The surface covered by the binder is a patchwork of short helices and loops, where aromatic and aliphatic side chains lie among arginines and lysines. It belongs to a peptidase M15A C-terminal domain-containing protein, and the binder is a helical miniprotein of 67 residues. All structures and outcomes here are computed predictions; none comes from experiment.

Target sequence: MYVPKHFKLTELVPKAIYQKYKIRGDAWLMRVLFDERLLRVIDTIRESFGPMVINDWAWNGKNQWRGFRSPQCGVGATLSQHRFGRAVDMIPREVHPDIIRDDILEDQMGCAYRDIGGLEMNISWLHIDVRGRDQNGKIMLFNFT

Starting binder: MTREEMRRRLRELARAVEGGELDDEIYIRTLAAFREAGTADEAAARARDRKGLARALRRLLEREERR

Predicted complex (target, then binder):
């Protein structure tokens, strides 16, 4: 099981789920909740573009739904990739999300980003997921505004 | 865990989800079952709602019953 180098489990899951299941160990919970391909690619992005903020409840923030989402989450579509541990929403600390999206799209056929299947465009954060790509092997682009 | 015990747990999960029980614990146990079986990607593609998730659990149970 791949373990992220740059992200702690508290950044990837809701507070209540972490607190209830931490006795089982972080490795077990990551294995159950996440697609390993997502975990690998967020490390790659972090290494290329610097620090990313996902959930911040562990240091007095109010965000707990930017990684894994359970049925307790009232936000988003019922078919959200977040509910299968296949998506994250990240706020880059050092660059605009458009810079990262542009790099992903420019190199989408290469090894670094091959598991990315979906991007949300024209938003102030970086959403990525590992859903299946379109019939031409291209990343699926979504606009919600 | 024995294969009979696995089948029993899958039956319990499937009945719970079919009956409308989809709290966080049932959901996480369901995801764990898919990860253990190596069918998580198939389940993600098929499970659009609670009923789809229940059907994915029943499909997994059927595979285990045939082994």
């Amino acid at each position: 099981m791949y373990v992220p180098k740059h992200f702690k489990l508290t950044e990837l899951v809701p507070k209540a789920i972490y607190q209830k299941y931490k006795i089982r160990g972080d490795a077990w919970l990551m294995r159950v909740l996440f697609d390993e391909r997502l975990l690998r690619v967020i490390d790659t992005i972090r290494e290329s573009f610097g620090p990313m903020v996902i959930n911040d409840w562990a240091w007095n923030g109010k965000n707990q739904w930017r990684g894994f989402r359970s049925p307790q989450c009232g936000v988003g579509a019922t078919l959200s990739q977040h509910r299968f541990g296949r998506a994250v929403d990240m706020i880059p600390r050092e660059v605009h999300p458009d810079i990262i999206r542009d790099d992903i799209l420019e190199d989408q056929m290469g090894c670094a980003y091959r598991d990315i299947g979906g991007l949300e465009m024209n938003i102030s954060w970086l959403h990525i997921d590992v859903r299946g790509r379109d019939q031409n092997g291209k990343i699926m682009l979504f606009n919600f505004t | 865990m024995t294969r009979e015990e696995m089948r029993r747990r899958l039956r319990e999960l499937a009945r719970a989800v079919e009956g409308g029980e989809l709290d966080d614990e049932i959901y996480i146990r369901t995801l764990a079952a898919f990860r253990e079986a190596g069918t998580a990607d198939e389940a993600a593609a098929r499970a659009r709602d609670r009923k789809g998730l229940a059907r994915a659990l029943r499909r997994l149970l059927e595979r285990e019953e045939r082994r």

The binder's second helix lays Y27, I28 and L31 across a nonpolar patch that includes target Y21, L33, F68, P71 and F84, while its third helix approaches target R86. Each mutant is built from, and compared with, the best design so far, called the reference. Substitutions always refer to the binder.

We begin with D41E. In helix 3, D41 forms salt bridges with target R37 and R86, close to the like charge of target D35. On a quick pass, the prediction is that D41E badly hurts binding. No reliable pose emerges. The charge is unchanged, so the extra methylene may misplace the carboxylate.

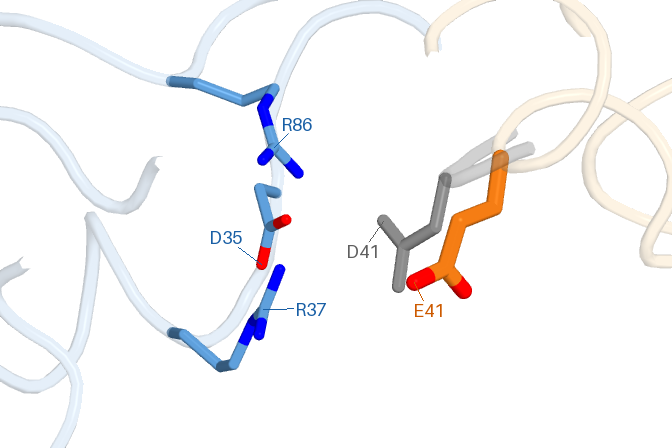
D41E laid onto the reference pose near target D35, R37 and R86, with the old side chain gray, the new one orange and target residues blue. Here and below, any dashes link polar atoms that lie close in one sampled model; the text counts only contacts that most of the models share.

E25R reverses a charge in helix 2, where E25 pairs with target K20. The binder is now predicted to bind much less readily. The complex cannot be placed with confidence, plausibly because an attraction to the lysine becomes a repulsion.

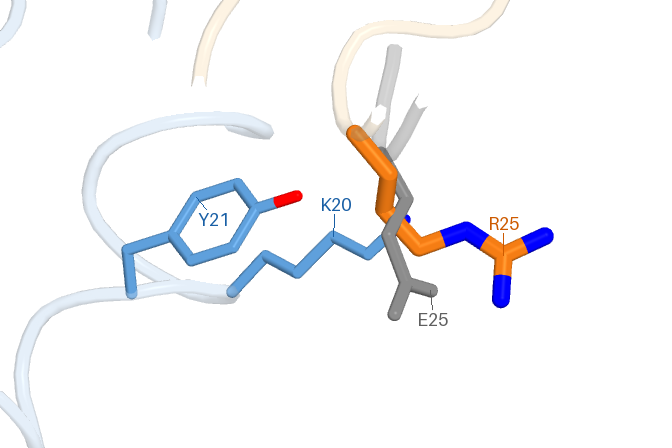
E25R beside target K20 and Y21.

D41Y replaces the acid bridging target R37 and R86 with an aromatic ring. Versus the reference, this mutant is predicted to be much the weaker binder. It has no convincing pose. Tyrosine is bulkier and supplies no negative charge for the arginines.

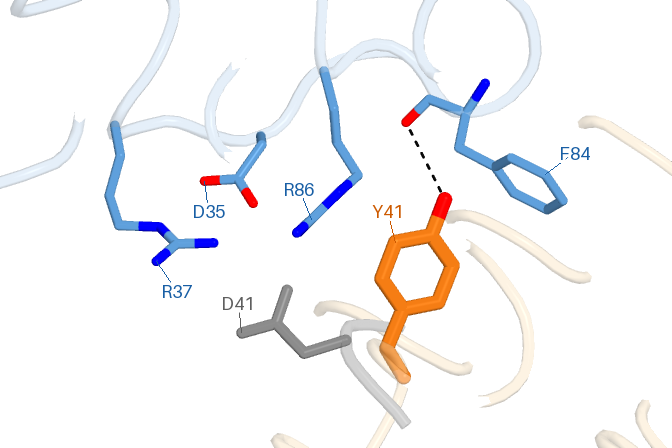
D41Y among target D35, R37, F84 and R86.

D41I exchanges the same salt-bridging aspartate for a branched hydrocarbon. With it in place, the modelled engagement is far worse. Again no pose is dependable. Taken together, the substitutions at 41 suggest that both charge and short reach matter.

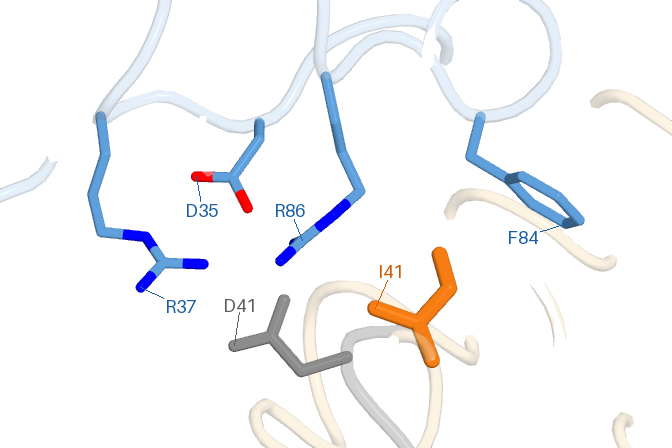
D41I with target D35, R37, F84 and R86.

D23G+R35E+E36K alters a loop and helix 2. D23 grazes target P71, E36 has no lasting contact, and R35 rests on target V32 and hydrogen-bonds to the backbone of V32 and F84. The mutant is predicted to underperform the reference by a wide margin. Its placement is uncertain. Glutamate cannot donate hydrogen bonds to backbone carbonyls as arginine does, making R35E a suspect, though its effect is not isolated.

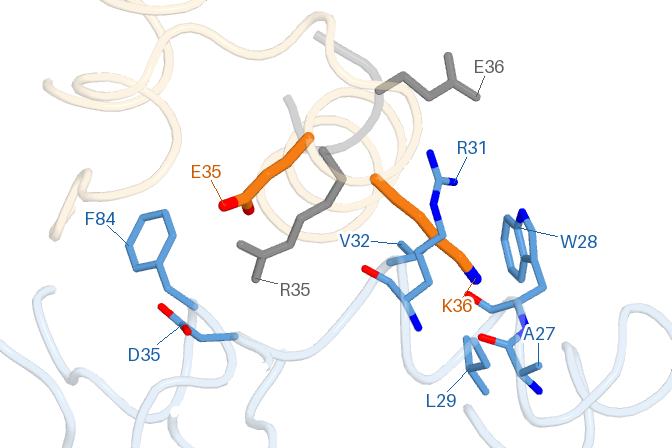
R35E and E36K laid onto the reference pose near target R31, V32, D35 and F84.

A16R lengthens a residue in helix 1 that makes no steady contact with the target. At first look, it seems to help predicted binding, and it becomes the reference. R16 makes no steady contact either, although binder L53 now packs against target F84. The effect may be indirect; the contacts do not explain it.

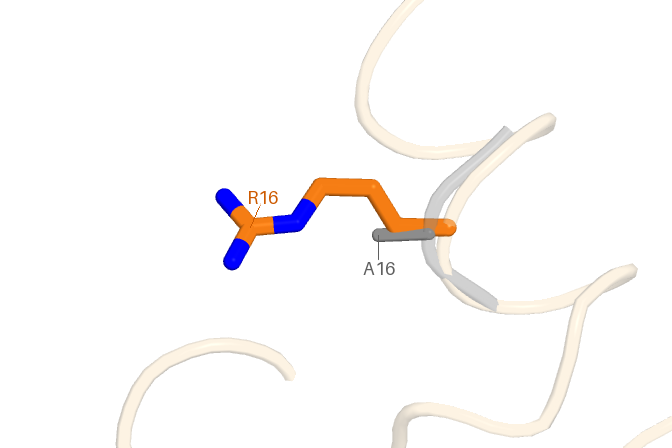
A16R, with no target residue close enough to be drawn.

L31M+E36L+D41E changes the leucine lying against target F68 and F84, the uninvolved E36, and the aspartate paired with target R37 and R86. The binder is now expected to bind far less readily. No trustworthy pose results. D41E, already damaging alone, could account for this, so we learn little about its companions.

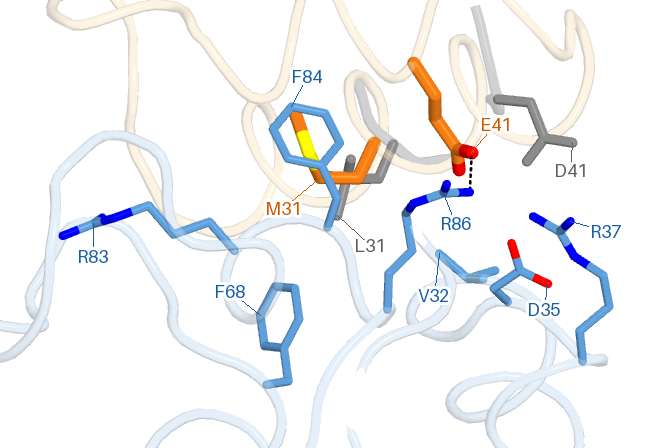
D41E and L31M with target F68, R83, F84, R37 and R86.

L31V+A47K+D49E shortens the leucine against target F68 and F84 and alters two loop residues: A47, which brushes target L79 and F84, and D49, which brushes L79. Against the reference, it is probably a far weaker binder in the model. V31 keeps only F84, and neither K47 nor E49 holds a contact. The pose shifts: binder L10 meets target F84, binder A14 and V17 meet target P71, and binder D24 loses target I17, S70 and Q72. Valine may be too short for this patch, but the loop substitutions could also be responsible.

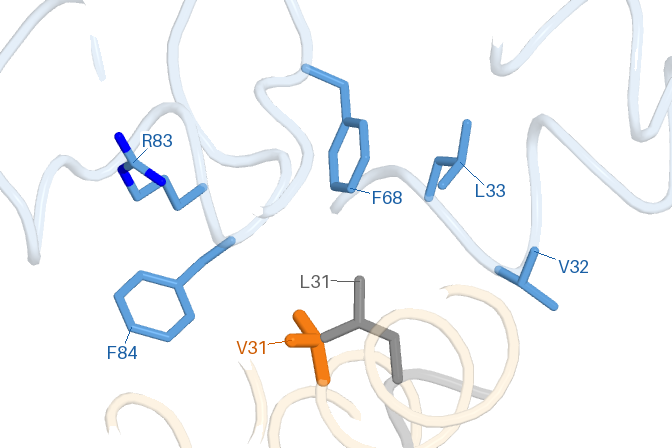
L31V beside target V32, L33, F68, R83 and F84.

A32R+A44I+A47L enlarges three alanines. A32 sits on target V32, A44 lies against target F84 and R86, and A47 skims target L79 and F84. With these in place, predicted engagement is much worse. Yet R32 still touches V32, I44 and L47 both pack on F84, and binder R35 gains target F34. Only the contact between position 44 and R86 drops out. Crowding is possible, but the contacts identify no culprit.

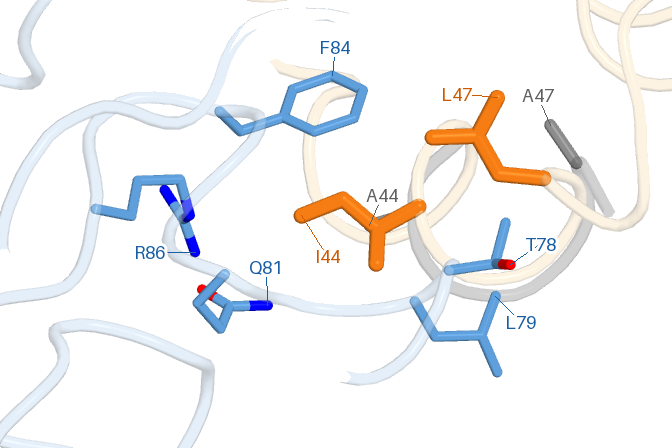
A44I and A47L near target L79, Q81, F84 and R86, with the old binder laid onto the new pose.

D41E is now tried alone on the reference carrying A16R, where D41 still bridges target R37 and R86. The mutant underperforms in the prediction, by a plain margin. This time there is a pose to inspect: E41 leans on R86 but forms neither salt bridge, while binder R48 settles against target L79. This supports the inference that charge must also be well positioned.

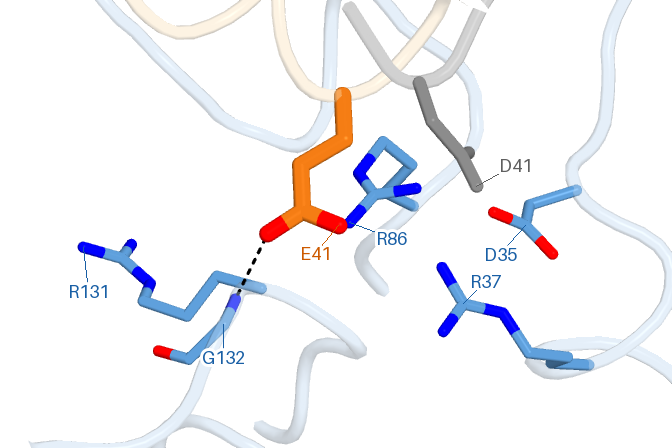
D41E among target D35, R37, R86, R131 and G132.

I28E+L31W+D49F changes I28, nestled against target I17, Y21 and L33; L31, against target F68 and F84; and D49, at the fringe of target L79. A quick pass predicts serious harm to binding. The binder finds no clear placement. Burying a carboxylate is costly, and tryptophan may overfill the space at 31; either could contribute.

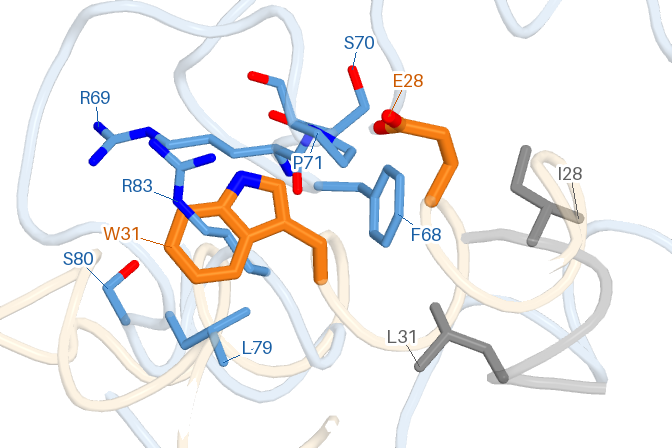
I28E and L31W laid onto the reference pose near target F68, P71, L79 and R83.

R48M removes the charge from a loop residue that, in this reference, only grazes target T78 and L79. The binder is now predicted to bind less readily. M48 packs against target L79, S80 and F84, and binder D24 trades packing on target I17 for S70, but D41 loses its salt bridges to target R37 and R86. The local gain apparently fails to repay the loss elsewhere.

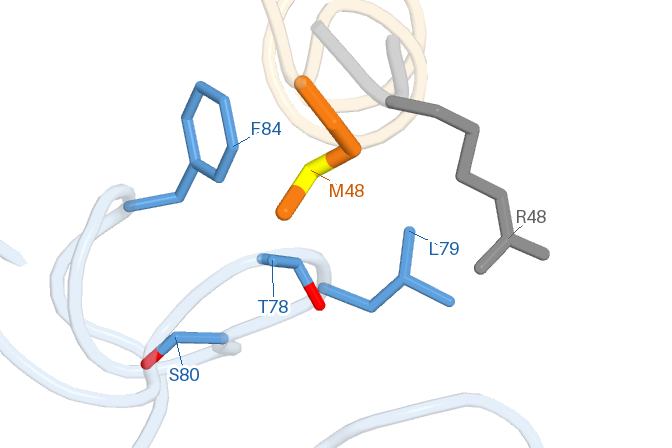
R48M beside target T78, L79, S80 and F84.

L22F+E25F+R50M replaces the loop leucine on target P71, the glutamate paired with target K20, and an arginine in helix 4 that just reaches target L79. Versus the reference, it is expected to be much the weaker binder. No pose is credible. Losing the acid at 25 echoes E25R, although the other substitutions may share the blame.

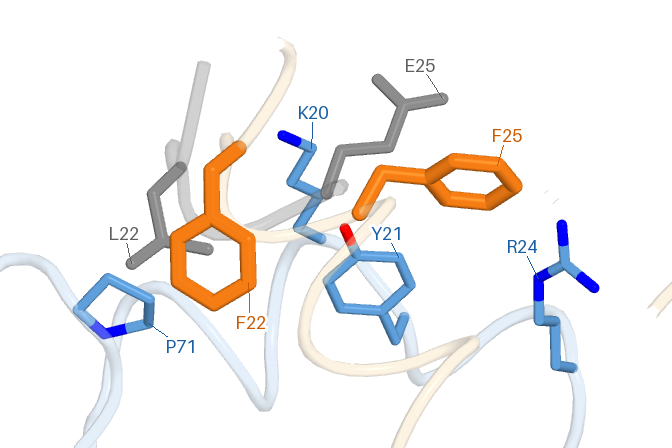
E25F and L22F near target K20, Y21, R24 and P71.

A47V modestly enlarges the loop alanine that skims target L79 and F84. With it in place, the target is engaged better in the model, and this mutant becomes the reference. V47 packs against F84, while binder L53 loses that contact. A small branched side chain probably fills a gap that alanine leaves open. The longer lysine and leucine fared poorly here, but only alongside other substitutions.

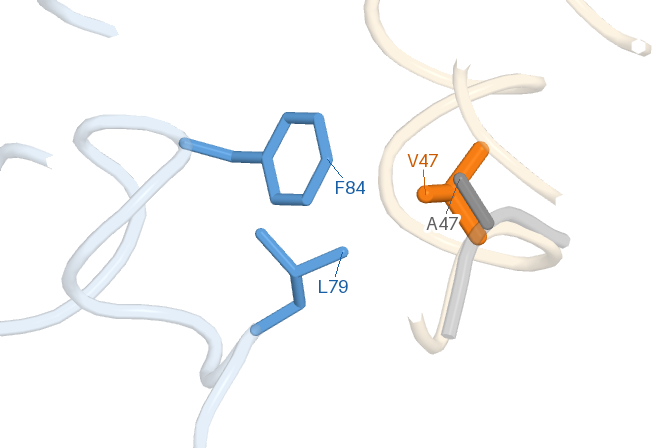
A47V beside target L79 and F84.

L31M+E36L+A44I changes L31, against target F68 and F84; E36, still without a steady contact; and A44, which touches target F84 and R86 and has a backbone hydrogen bond with target Q81. The mutant is predicted to outperform the reference, and all three substitutions carry forward. M31 lies against target R83 and F84, I44 spreads over target L79, S80, Q81 and F84, and L36 has no lasting contact.

The pose also shifts. Binder L22 leaves target P71, and binder D24 gives up its hydrogen bond to target S70 and its packing on Q72, gaining a salt bridge with K20, packing on Y21 and a hydrogen bond to Q72. Fuller packing around F84 is a plausible reason for the gain, but no single substitution can take the credit. All three appeared earlier in losing combinations, so a failed group need not condemn its members.

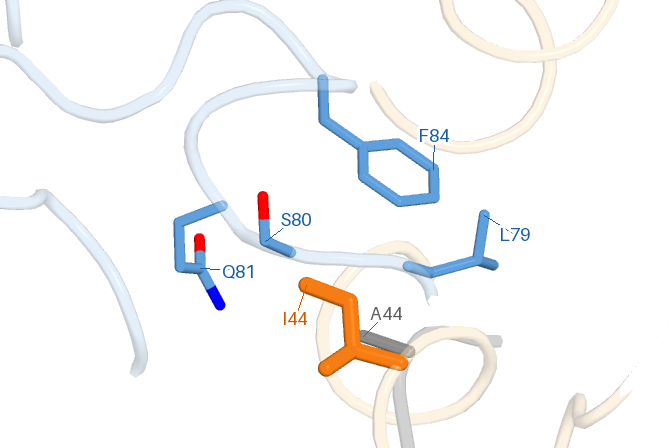
A44I beside target L79, S80, Q81 and F84, with the old binder laid onto the new pose.

D41E is tested in this shifted pose, where D41 forms a salt bridge with target R86, packs against R131, and hydrogen-bonds to Q81 and the backbone of G132. On a quick pass, it seems to hurt predicted binding severely. No reliable pose remains. This polar network presumably leaves little room for a longer acid.

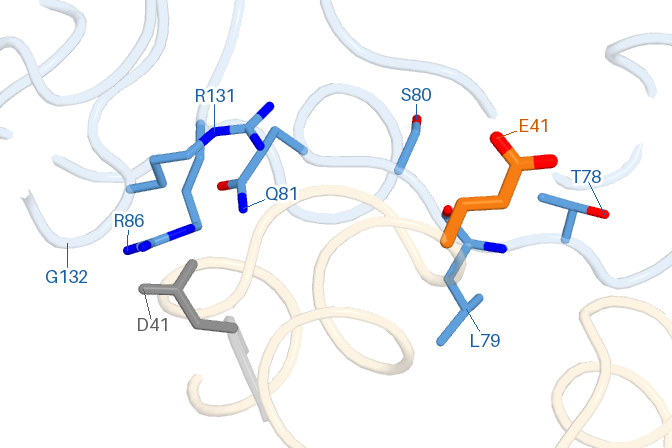
D41E laid onto the reference pose near target Q81, R86, R131 and G132.

R50I puts a β-branched hydrocarbon in helix 4, where R50 now has no steady target contact. The binder is expected to bind far less readily. Its position becomes uncertain, which the contacts do not explain.

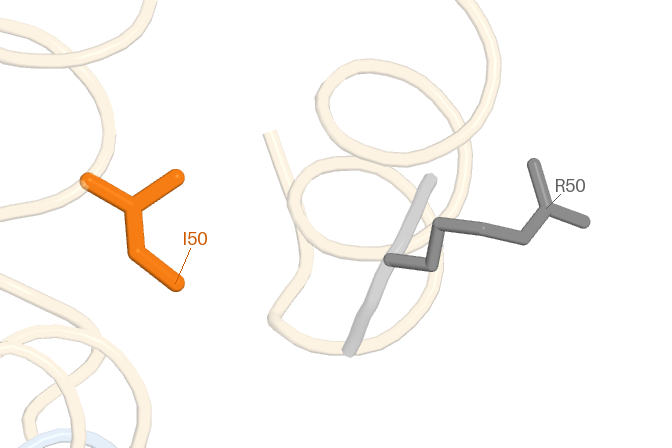
R50I laid onto the reference pose, with no target residue close enough to be drawn.

R50Q replaces the same noncontacting arginine with a neutral, polar, helix-friendly residue. Versus the reference, it is predicted to be a much weaker binder. It too lacks a dependable pose. Since glutamine and isoleucine fare alike, the arginine itself may matter, perhaps for the binder's fold or overall charge.

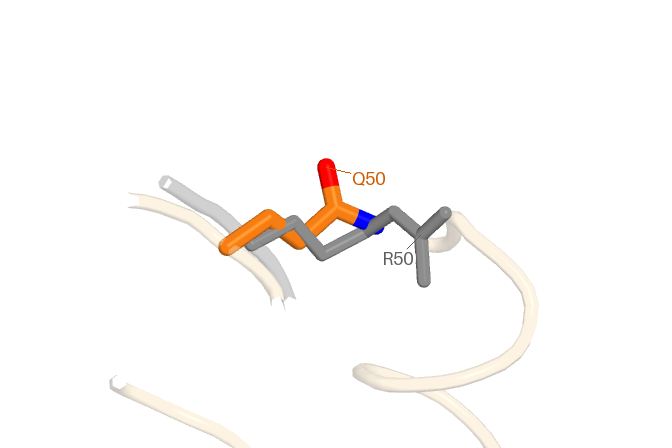
R50Q, with no target residue near enough to be shown.

M31P places proline in helix 2, where M31 packs against target R83 and F84. With it in place, computed engagement is far worse. No convincing complex forms. Proline lacks a backbone amide hydrogen and probably distorts the main binding helix, besides removing methionine's reach.

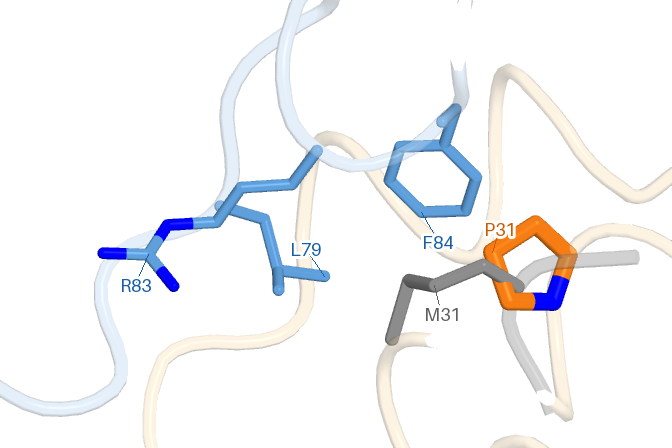
M31P laid onto the reference pose near target L79, R83 and F84.

The best design overall carries A16R+L31M+E36L+A44I+A47V. It is predicted to bind far better than the starting binder, and its interface is modelled with confidence.

Final binder: MTREEMRRRLRELARRVEGGELDDEIYIRTMAAFRLAGTADEAIARVRDRKGLARALRRLLEREERR

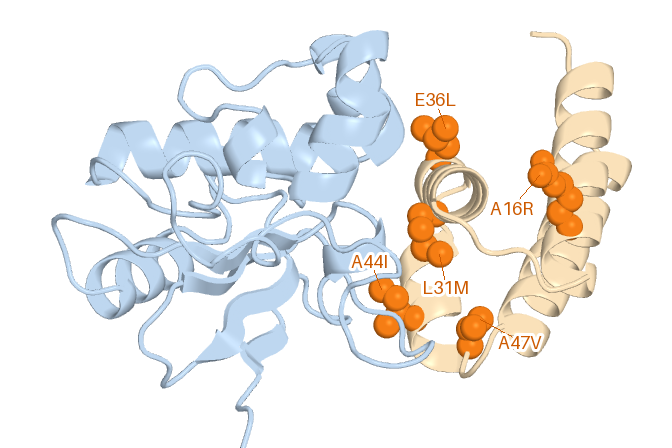
The whole final complex, with the target pale blue, the binder pale orange and side chains that differ from the start as orange spheres.

The predictions favor a nonpolar center with well-placed polar groups around it. Target F84 is the hub, covered by binder M31, F34, A40 and I44, with V47 now against neighboring target L79. Medium-sized hydrophobic side chains suit 31 and 44, and a small branched one suits 47. Binder I28 supplies an aliphatic contact to target Y21, V32 and L33. Binder Y27, never varied, packs along target F68 to P71 and hydrogen-bonds to R83 and the backbone of R69.

Around this center, the predictions favor aspartate specifically at 41, facing target R86, and acids at 24 and 25, which finally pair with target K20 and R24 respectively. Arginine at 35 provides hydrogen bonds to the target backbone from R31 to F34 and at F84. Arginines at 16, 48 and 50 are also preferred to the alternatives tried, despite little direct contact. The predictions argue against lengthening or neutralizing D41, reversing the charge at 25, putting proline in helix 2, and adding nonpolar contact at the expense of the salt bridges.